Residue replacements in a nanobody against a Microbacterium PqqD family protein

The target was a PqqD family protein, possibly a single domain of it, from an unclassified Microbacterium: MTAGFRVTDRVGVIDEGEVLYAATLPRGPIVVLEGTAALVWREACSGPADTLVERITPLVDAGSIDIAGSVTTFMEDLVARGLLERT

The starting binder was a 126-residue nanobody: QVQLQESGGGLVQAGGSLRLSCAASGGTFSRIPMAWFRQAPGKAREFAAGISAGLGNTDYEDSVKGRFTISRDNAKNTMYLQMNSLKPEDTAVYYCAAAFLLRNGWSSDSTDYDYWGKGTQVTVSS

In silico complex, binder last:
Amino acid sequence: MTAGFRVTDRVGVIDEGEVLYAATLPRGPIVVLEGTAALVWREACSGPADTLVERITPLVDAGSIDIAGSVTTFMEDLVARGLLERT
Amino acid sequence: QVQLQESGGGLVQAGGSLRLSCAASGGTFSRIPMAWFRQAPGKAREFAAGISAGLGNTDYEDSVKGRFTISRDNAKNTMYLQMNSLKPEDTAVYYCAAAFLLRNGWSSDSTDYDYWGKGTQVTVSS
Repeated sequence: MTAGFRVTDRVGVIDEGEVLYAATLPRGPIVVLEGTAALVWREACSGPADTLVERITPLVDAGSIDIAGSVTTFMEDLVARGLLERT
Repeated sequence: QVQLQESGGGLVQAGGSLRLSCAASGGTFSRIPMAWFRQAPGKAREFAAGISAGLGNTDYEDSVKGRFTISRDNAKNTMYLQMNSLKPEDTAVYYCAAAFLLRNGWSSDSTDYDYWGKGTQVTVSS
């Protein structure tokens, strides 16, 4: 079974393309994901976790920046905040 | 890869204005958050203003709020800092910065930024 990510129960999501809003309902803070952050969220939720960095790489021009580390830290933060969970 | 170059610094009298520019090269300029930091002699680099990638939401350090305006022009791959009502304490090297990926729309923590310009000097005389 391939691990992935899904939106946690009781999390509301509004996806407006370049901006995505997520919050744990009813009282969680609104998290605003813009640009690359919104892109990473969508890719994380639509495919396996183990190909996430591979799928993001052609969509951005990061140069020599360690994209794997940044994506990993970002995803860990979203899970820690209870917005996404591993499947 | 994003490369950043500041311009527009210089010497100005207190009460005057300057407009800094940060020219960016790279294919993802419109998708990345950006900020201006400043560093006075002998001090740590400090957040001045930030702007988000999508909505263009802005935030400012309290001491510059109302006097500085950050903006971006994605068609020209350029970020700006309009600085009005300048004071001697605004004297610093000003750096533009950008991040590949932030958990929020901008950050006041300089360690969250991946791309940095070389800086431009602003000197405000009394």

Nothing was measured in a laboratory: all structures and outcomes were computational predictions. Residues are numbered sequentially along each chain, not by an antibody scheme.

The site ran from the target's strand residues Val19 and Glu34, across a helical surface including Thr36, Val40, Phe74 and Asp77, to a loop spanning Val60 to Ile65. The nanobody's CDR2 met the strands, CDR1 lay near Thr36, and CDR3 covered the helices and loop. Each variant was made from the best design so far, the incumbent, and compared with it.

1. L55F replaced a CDR2 leucine that touched target Val19 and made a backbone hydrogen bond to Glu34. The variant underperformed in silico. Phenylalanine kept both contacts, but the binder's Gln1 lost a hydrogen bond to target Asp61. The ring may have fitted less comfortably against the strands.

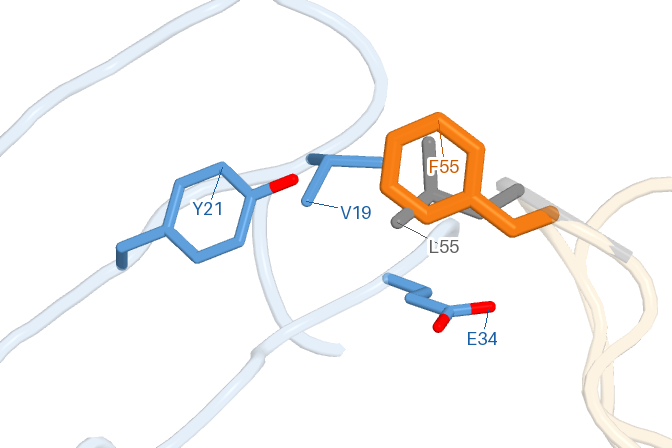
L55F near target Val19, Tyr21 and Glu34, with the old side chain gray, the new one orange and target residues blue. The close-ups each come from a single predicted structure, whose polar contacts are dashed; a bond that most other predictions lack is treated as absent in the text.

2. L101P changed a CDR3 leucine nestled among target Thr36, Ala37, Val40, Ser70, Val71 and Phe74. Predicted binding was far weaker, and the complex could not be modelled reliably. Proline probably filled this largely hydrophobic pocket poorly and constrained the loop.

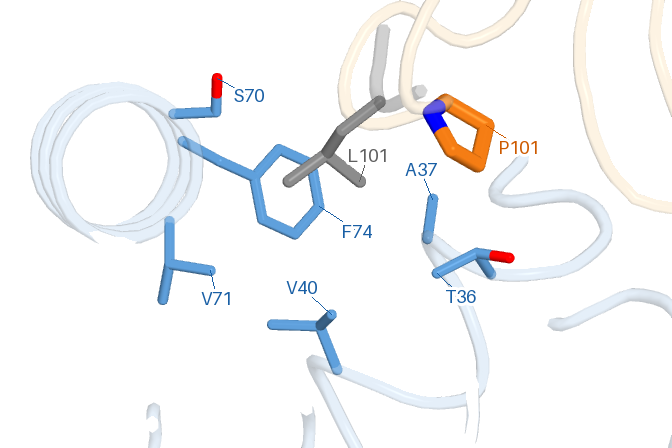
L101P with target Thr36, Ala37, Val40, Ser70, Val71 and Phe74.

3. G26K altered a CDR1 glycine that only grazed target Asp61. The replacement was predicted to be neutral and was not kept. Lysine stayed just as peripheral, forming no salt bridge despite the nearby acid.

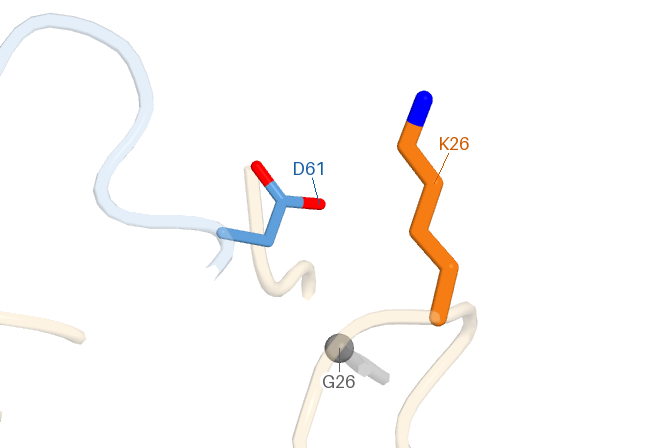
G26K beside target Asp61.

4. Y115G removed a CDR3 tyrosine that rested against target Ile65 and hydrogen-bonded to the backbone of Ala62. This was predicted to diminish binding, and the binder's placement became uncertain. Glycine offers neither ring nor hydroxyl, so the hold on the target loop presumably loosened.

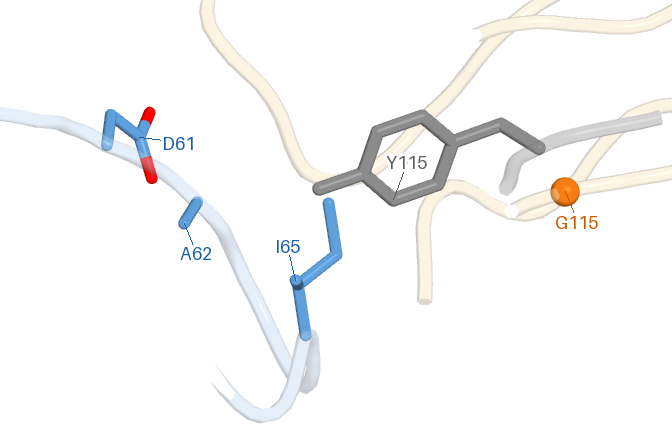
Y115G with target Asp61, Ala62 and Ile65.

5. S52G+D114F replaced a CDR2 serine hydrogen-bonded to target Glu34 and a CDR3 aspartate touching target Ile65. The pair underperformed in silico and gave no dependable binding geometry. Losing the serine hydroxyl was a plausible cost, but neither replacement was tested alone.

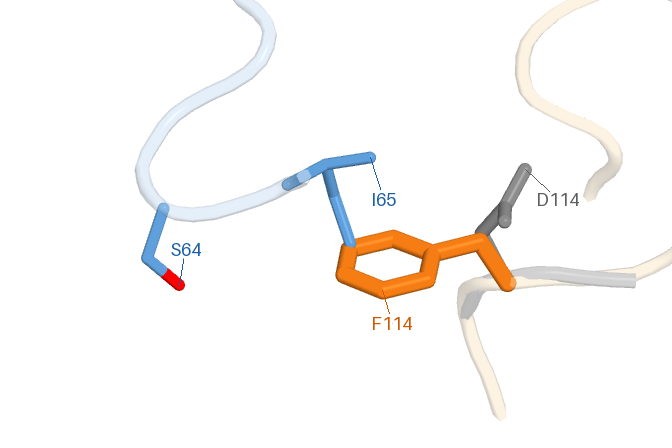
D114F, laid onto the earlier design's pose, near target Ser64 and Ile65.

6. R31Y+A53N changed two loops. In CDR1, Arg31 lay against target Gly35 and hydrogen-bonded to Thr36 through the backbone, while CDR2's Ala53 brushed target Glu34 and Gly35. The combination was predicted to be strongly deleterious. With no trustworthy model of the complex, the responsible replacement and the reason remained unclear.

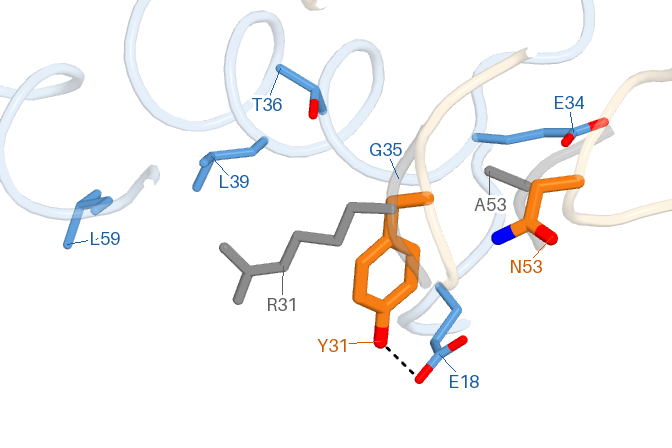
R31Y+A53N with target Glu18, Glu34, Gly35, Thr36, Leu39 and Leu59.

7. G54Q gave a side chain to a CDR2 glycine whose only contact was a backbone hydrogen bond to target Glu34. Predicted binding was much stronger, and the variant became the incumbent. Glutamine kept that bond and lay against target Glu18, Val19 and Glu34, while the binder's Ala53 gained its own backbone bond to Glu34. A long, uncharged polar side chain apparently covered unused surface and steadied the loop.

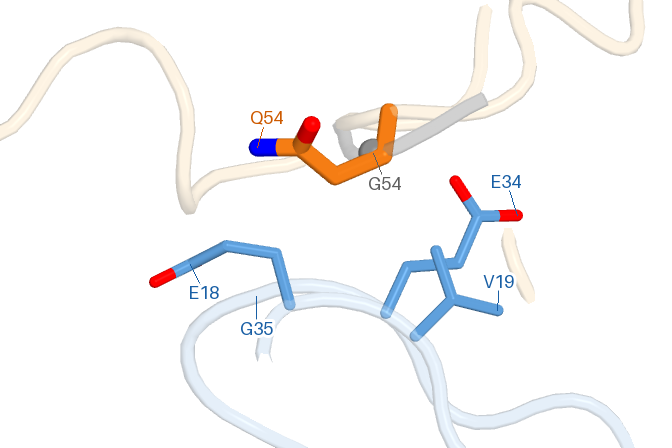
G54Q with target Glu18, Val19, Glu34 and Gly35.

8. I32Y replaced a CDR1 isoleucine in marginal contact with target Thr36. The variant outperformed the incumbent in silico and took its place. Tyrosine only skimmed target Thr36 and Asp61, and the binder's Gln1 lost a hydrogen bond to the backbone of target Ser64, so the contacts did not explain the gain.

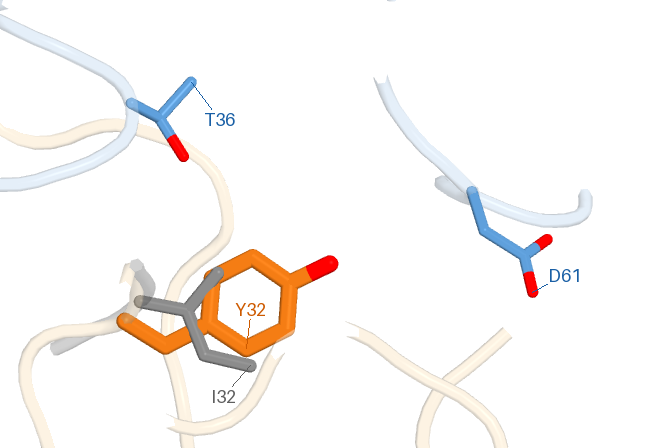
I32Y near target Thr36 and Asp61.

9. F100V shrank a CDR3 phenylalanine that touched target Thr36, Val60, Ala62, Ile65, Ile67 and Ser70 and made a backbone hydrogen bond to Thr36. Predicted binding was about the same, and the incumbent stayed. Valine retained the bond and the packing with Val60, Ala62 and Ile67. New contacts from binder Thr28 to target Val60 and from binder Arg31 to target Glu18 may have offset the lost surface.

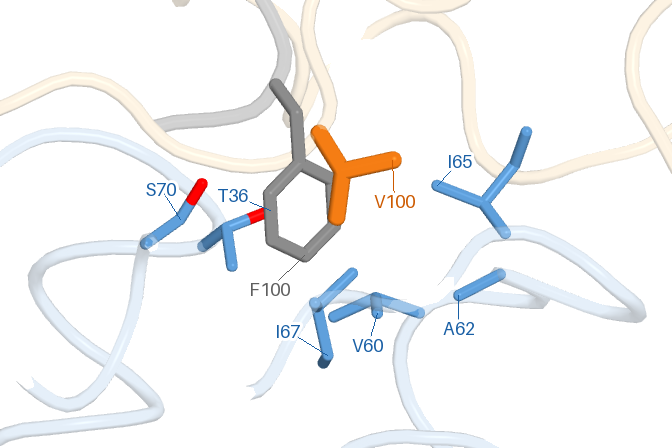
F100V with target Thr36, Val60, Ala62, Ile65, Ile67 and Ser70.

10. L55I+R103S changed CDR2's Leu55, which now touched target Val19, Tyr21 and Glu34, and CDR3's Arg103, which formed a salt bridge with target Asp77 but sat near the like-charged Arg81. The pair was predicted to boost binding and became the incumbent. Isoleucine preserved the leucine's contacts, while serine hydrogen-bonded to Asp77 and touched target Phe74. Binder Arg31 lost a salt bridge with target Glu18. Relief of repulsion from Arg81 may have helped, although neither replacement could be credited alone.

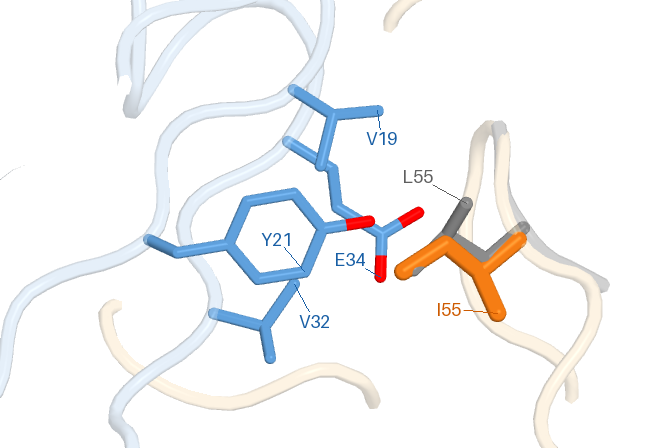
L55I with target Val19, Tyr21, Val32 and Glu34.

11. I55Y replaced the new isoleucine, which lay against target Val19, Tyr21 and Glu34. The variant underperformed by a wide margin in silico. Tyrosine kept the backbone bond to Glu34 but packed only against Val19, and binder Ala53 lost its bond to Glu34. Together with L55F, this suggested that aromatic rings suited the spot poorly.

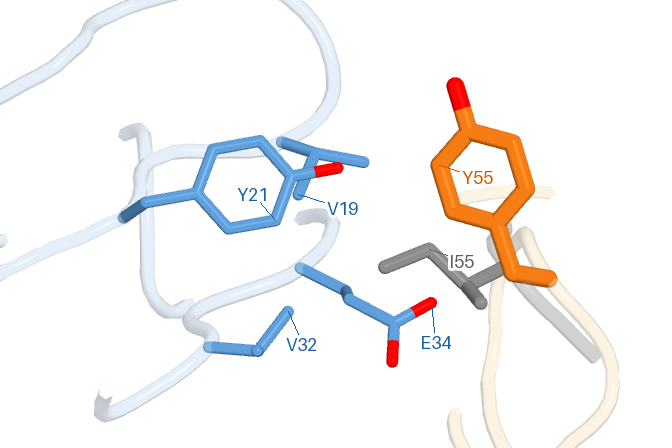
I55Y with target Val19, Tyr21, Val32 and Glu34.

12. Q54R+S103Y exchanged the glutamine touching target Glu18, Val19 and Glu34 and the serine touching target Phe74 and Asp77. Predicted binding was weaker, even though contacts multiplied. Arginine added a salt bridge with Glu18, tyrosine reached target Val31, Leu33, Leu78 and Arg81, and binder Asn104 bonded to target Val32. However, binder Arg31 lost its backbone bond to target Thr36, and binder Phe100 left target Ile67. The added bulk may have shifted the central interface, though the two effects could not be separated.

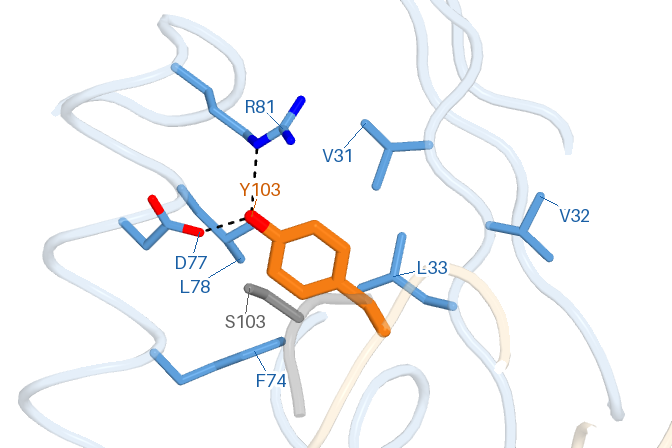
S103Y with target Val31, Val32, Leu33, Phe74, Asp77, Leu78 and Arg81.

13. Y32R replaced the CDR1 tyrosine that lightly touched target Thr36 and Asp61. It was predicted to be deleterious. Arginine hydrogen-bonded to the Asp61 backbone, and binder Gly27 and Arg31 gained polar contacts, but binder Gln1 lost its hold on target Asp61 and Gly63. Tyrosine's advantage over both isoleucine and arginine might have come from shaping CDR1.

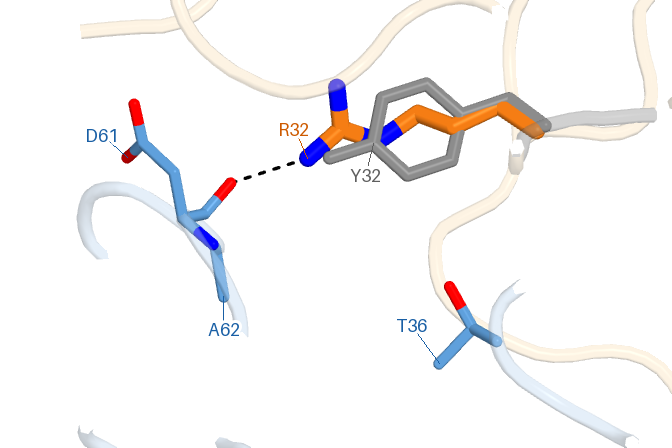
Y32R near target Thr36, Asp61 and Ala62.

14. Q54G restored the original glycine, removing the side chain that lay against target Glu18, Val19 and Glu34. The reversal was predicted to diminish binding greatly. Glycine hardly reached Glu34, and the neighboring Ile55 lost its packing against target Val19, Tyr21 and Glu34. Glutamine thus seemed to hold this stretch of CDR2 in place.

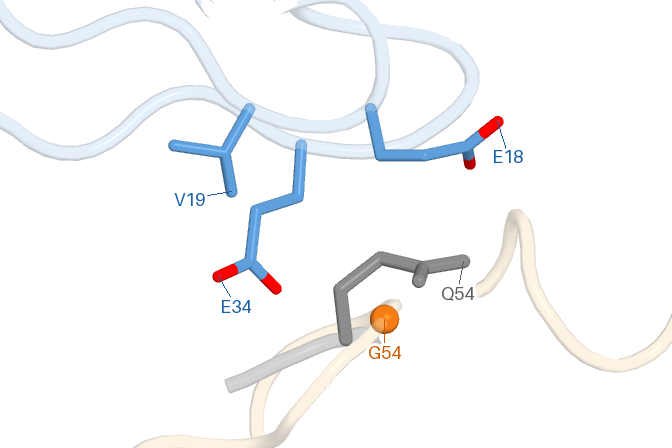
Q54G with target Glu18, Val19 and Glu34.

15. L101F enlarged the leucine seated between target Thr36, Ala37, Val40, Ser70, Val71 and Phe74. Predicted binding fell sharply. Phenylalanine kept all those neighbors and added target Val60, but binder Arg31 rearranged its contacts and Gln1 came away from the target loop. The ring was probably too large to fit without displacing the nanobody.

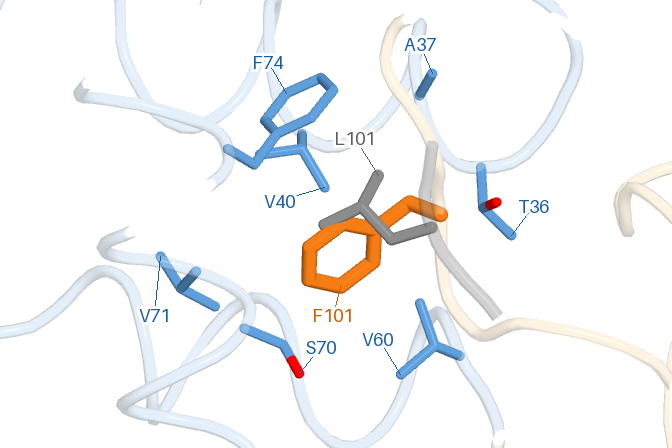
L101F with target Thr36, Ala37, Val40, Val60, Ser70, Val71 and Phe74.

16. L102V shortened a CDR3 leucine that made only glancing contact with target Ala37 and Phe74. The variant underperformed in silico. Valine's contacts were equally faint and offered no explanation, though branching near the backbone could have altered the loop's shape.

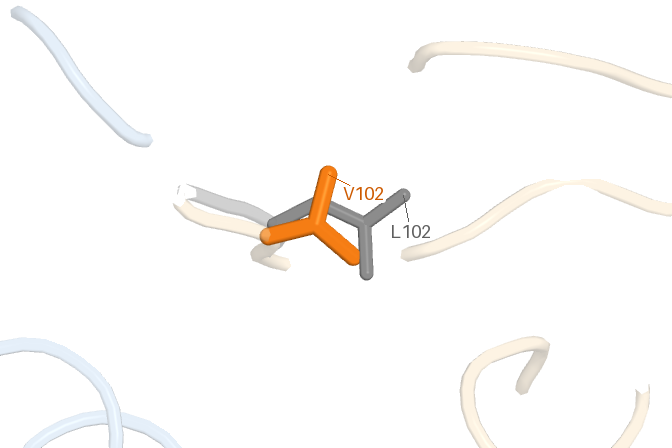
L102V, with no target residue close enough to be drawn.

17. A53Y replaced the CDR2 alanine whose backbone hydrogen-bonded to target Glu34. Predicted binding was much weaker. Tyrosine kept the bond and added packing against target Glu18 and Glu34, but binder Phe100 lost its backbone bond to target Thr36. Bulk here may have pushed the central interface out of alignment.

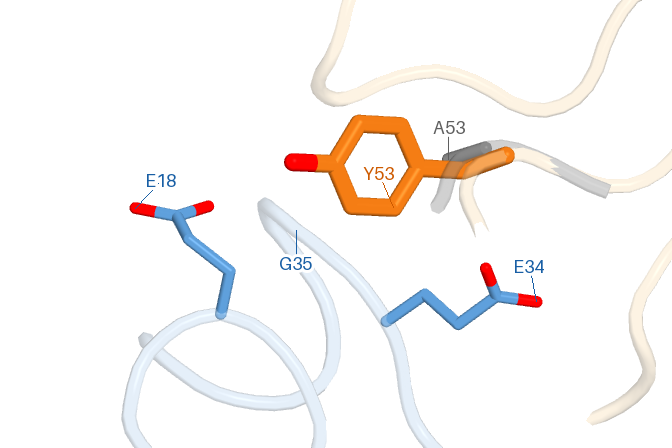
A53Y with target Glu18, Glu34 and Gly35.

18. F100I replaced the phenylalanine spanning target Thr36, Val60, Ala62, Ile65, Ile67 and Ser70. It was predicted to diminish binding. Isoleucine kept the backbone bond to Thr36 but stopped packing against Thr36 and Ser70. Binder Gln1 and Ser103 also lost contacts, while Arg31, Tyr32 and Ile55 gained some. Since valine had been neutral in an earlier incumbent, smaller size alone did not explain the result.

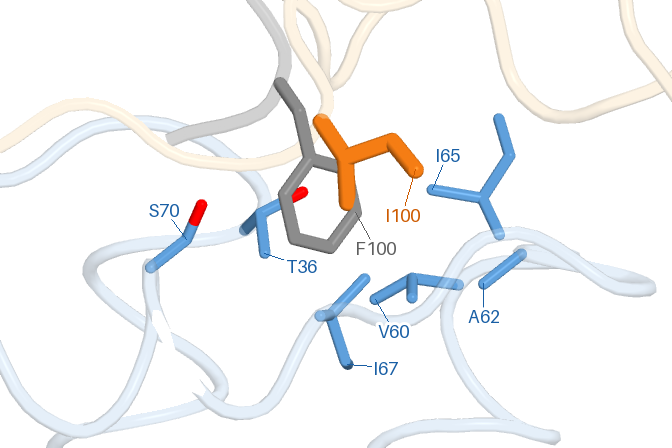
F100I with target Thr36, Val60, Ala62, Ile65, Ile67 and Ser70.

19. L101Y placed tyrosine where leucine filled the pocket lined by target Thr36, Ala37, Val40, Ser70, Val71 and Phe74. This was predicted to be highly deleterious. Of those neighbors, tyrosine touched only Phe74, and binder Ile55 and Phe100 each lost a contact. The pocket apparently could not house a large ring with a polar tip.

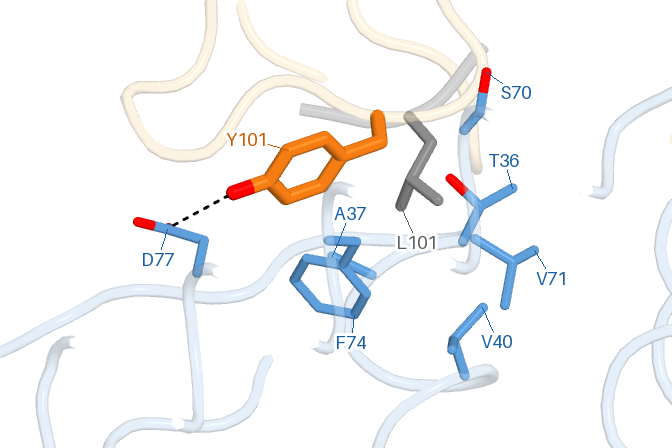
L101Y with target Thr36, Ala37, Val40, Ser70, Val71, Phe74 and Asp77.

The best design overall carried I32Y+G54Q+L55I+R103S. It far outperformed the starting nanobody in silico, and its interface was predicted with confidence: QVQLQESGGGLVQAGGSLRLSCAASGGTFSRYPMAWFRQAPGKAREFAAGISAQIGNTDYEDSVKGRFTISRDNAKNTMYLQMNSLKPEDTAVYYCAAAFLLSNGWSSDSTDYDYWGKGTQVTVSS

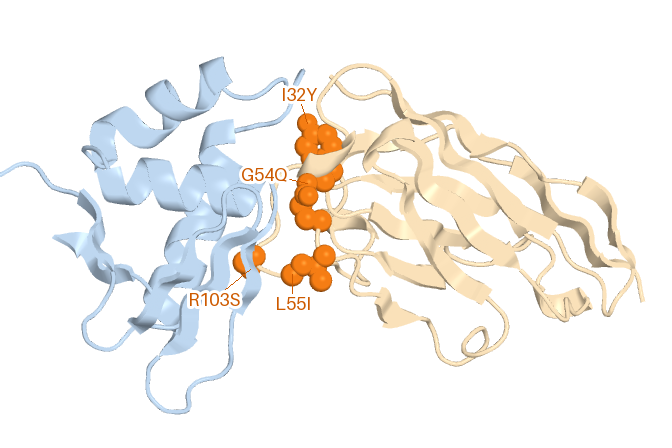
The final complex, with the target pale blue, the binder pale orange and side chains that differ from the start as orange spheres.

The predictions favored two main anchors. One was the binder's Leu101 in the hydrophobic pocket between the target's helices, where proline, phenylalanine and tyrosine all fared far worse. The other was CDR2 wrapped around target Glu34, with hydrogen bonds from Ser52 and the backbone of positions 53 to 55. There the preference was for a small alanine at 53, glutamine at 54 to cover target Glu18 and Val19, and an aliphatic residue at 55 against Val19 and Tyr21.

Around these anchors, the predictions favored a hydrophobic residue at binder position 100 facing target Val60 and Ile67, with phenylalanine retained and valine tolerated, and Tyr115 against the target's Ala62 and Ile65. A small, uncharged serine at 103 appeared to suit target Asp77 and Arg81, though it was only tested alongside Ile55. Tyr32 and Leu102 were preferred despite little direct contact. The changes to avoid were aromatic rings at 53, 55 and 101, glycine at 54 and 115, and larger side chains that gained local contacts while disturbing the rest of the modelled interface.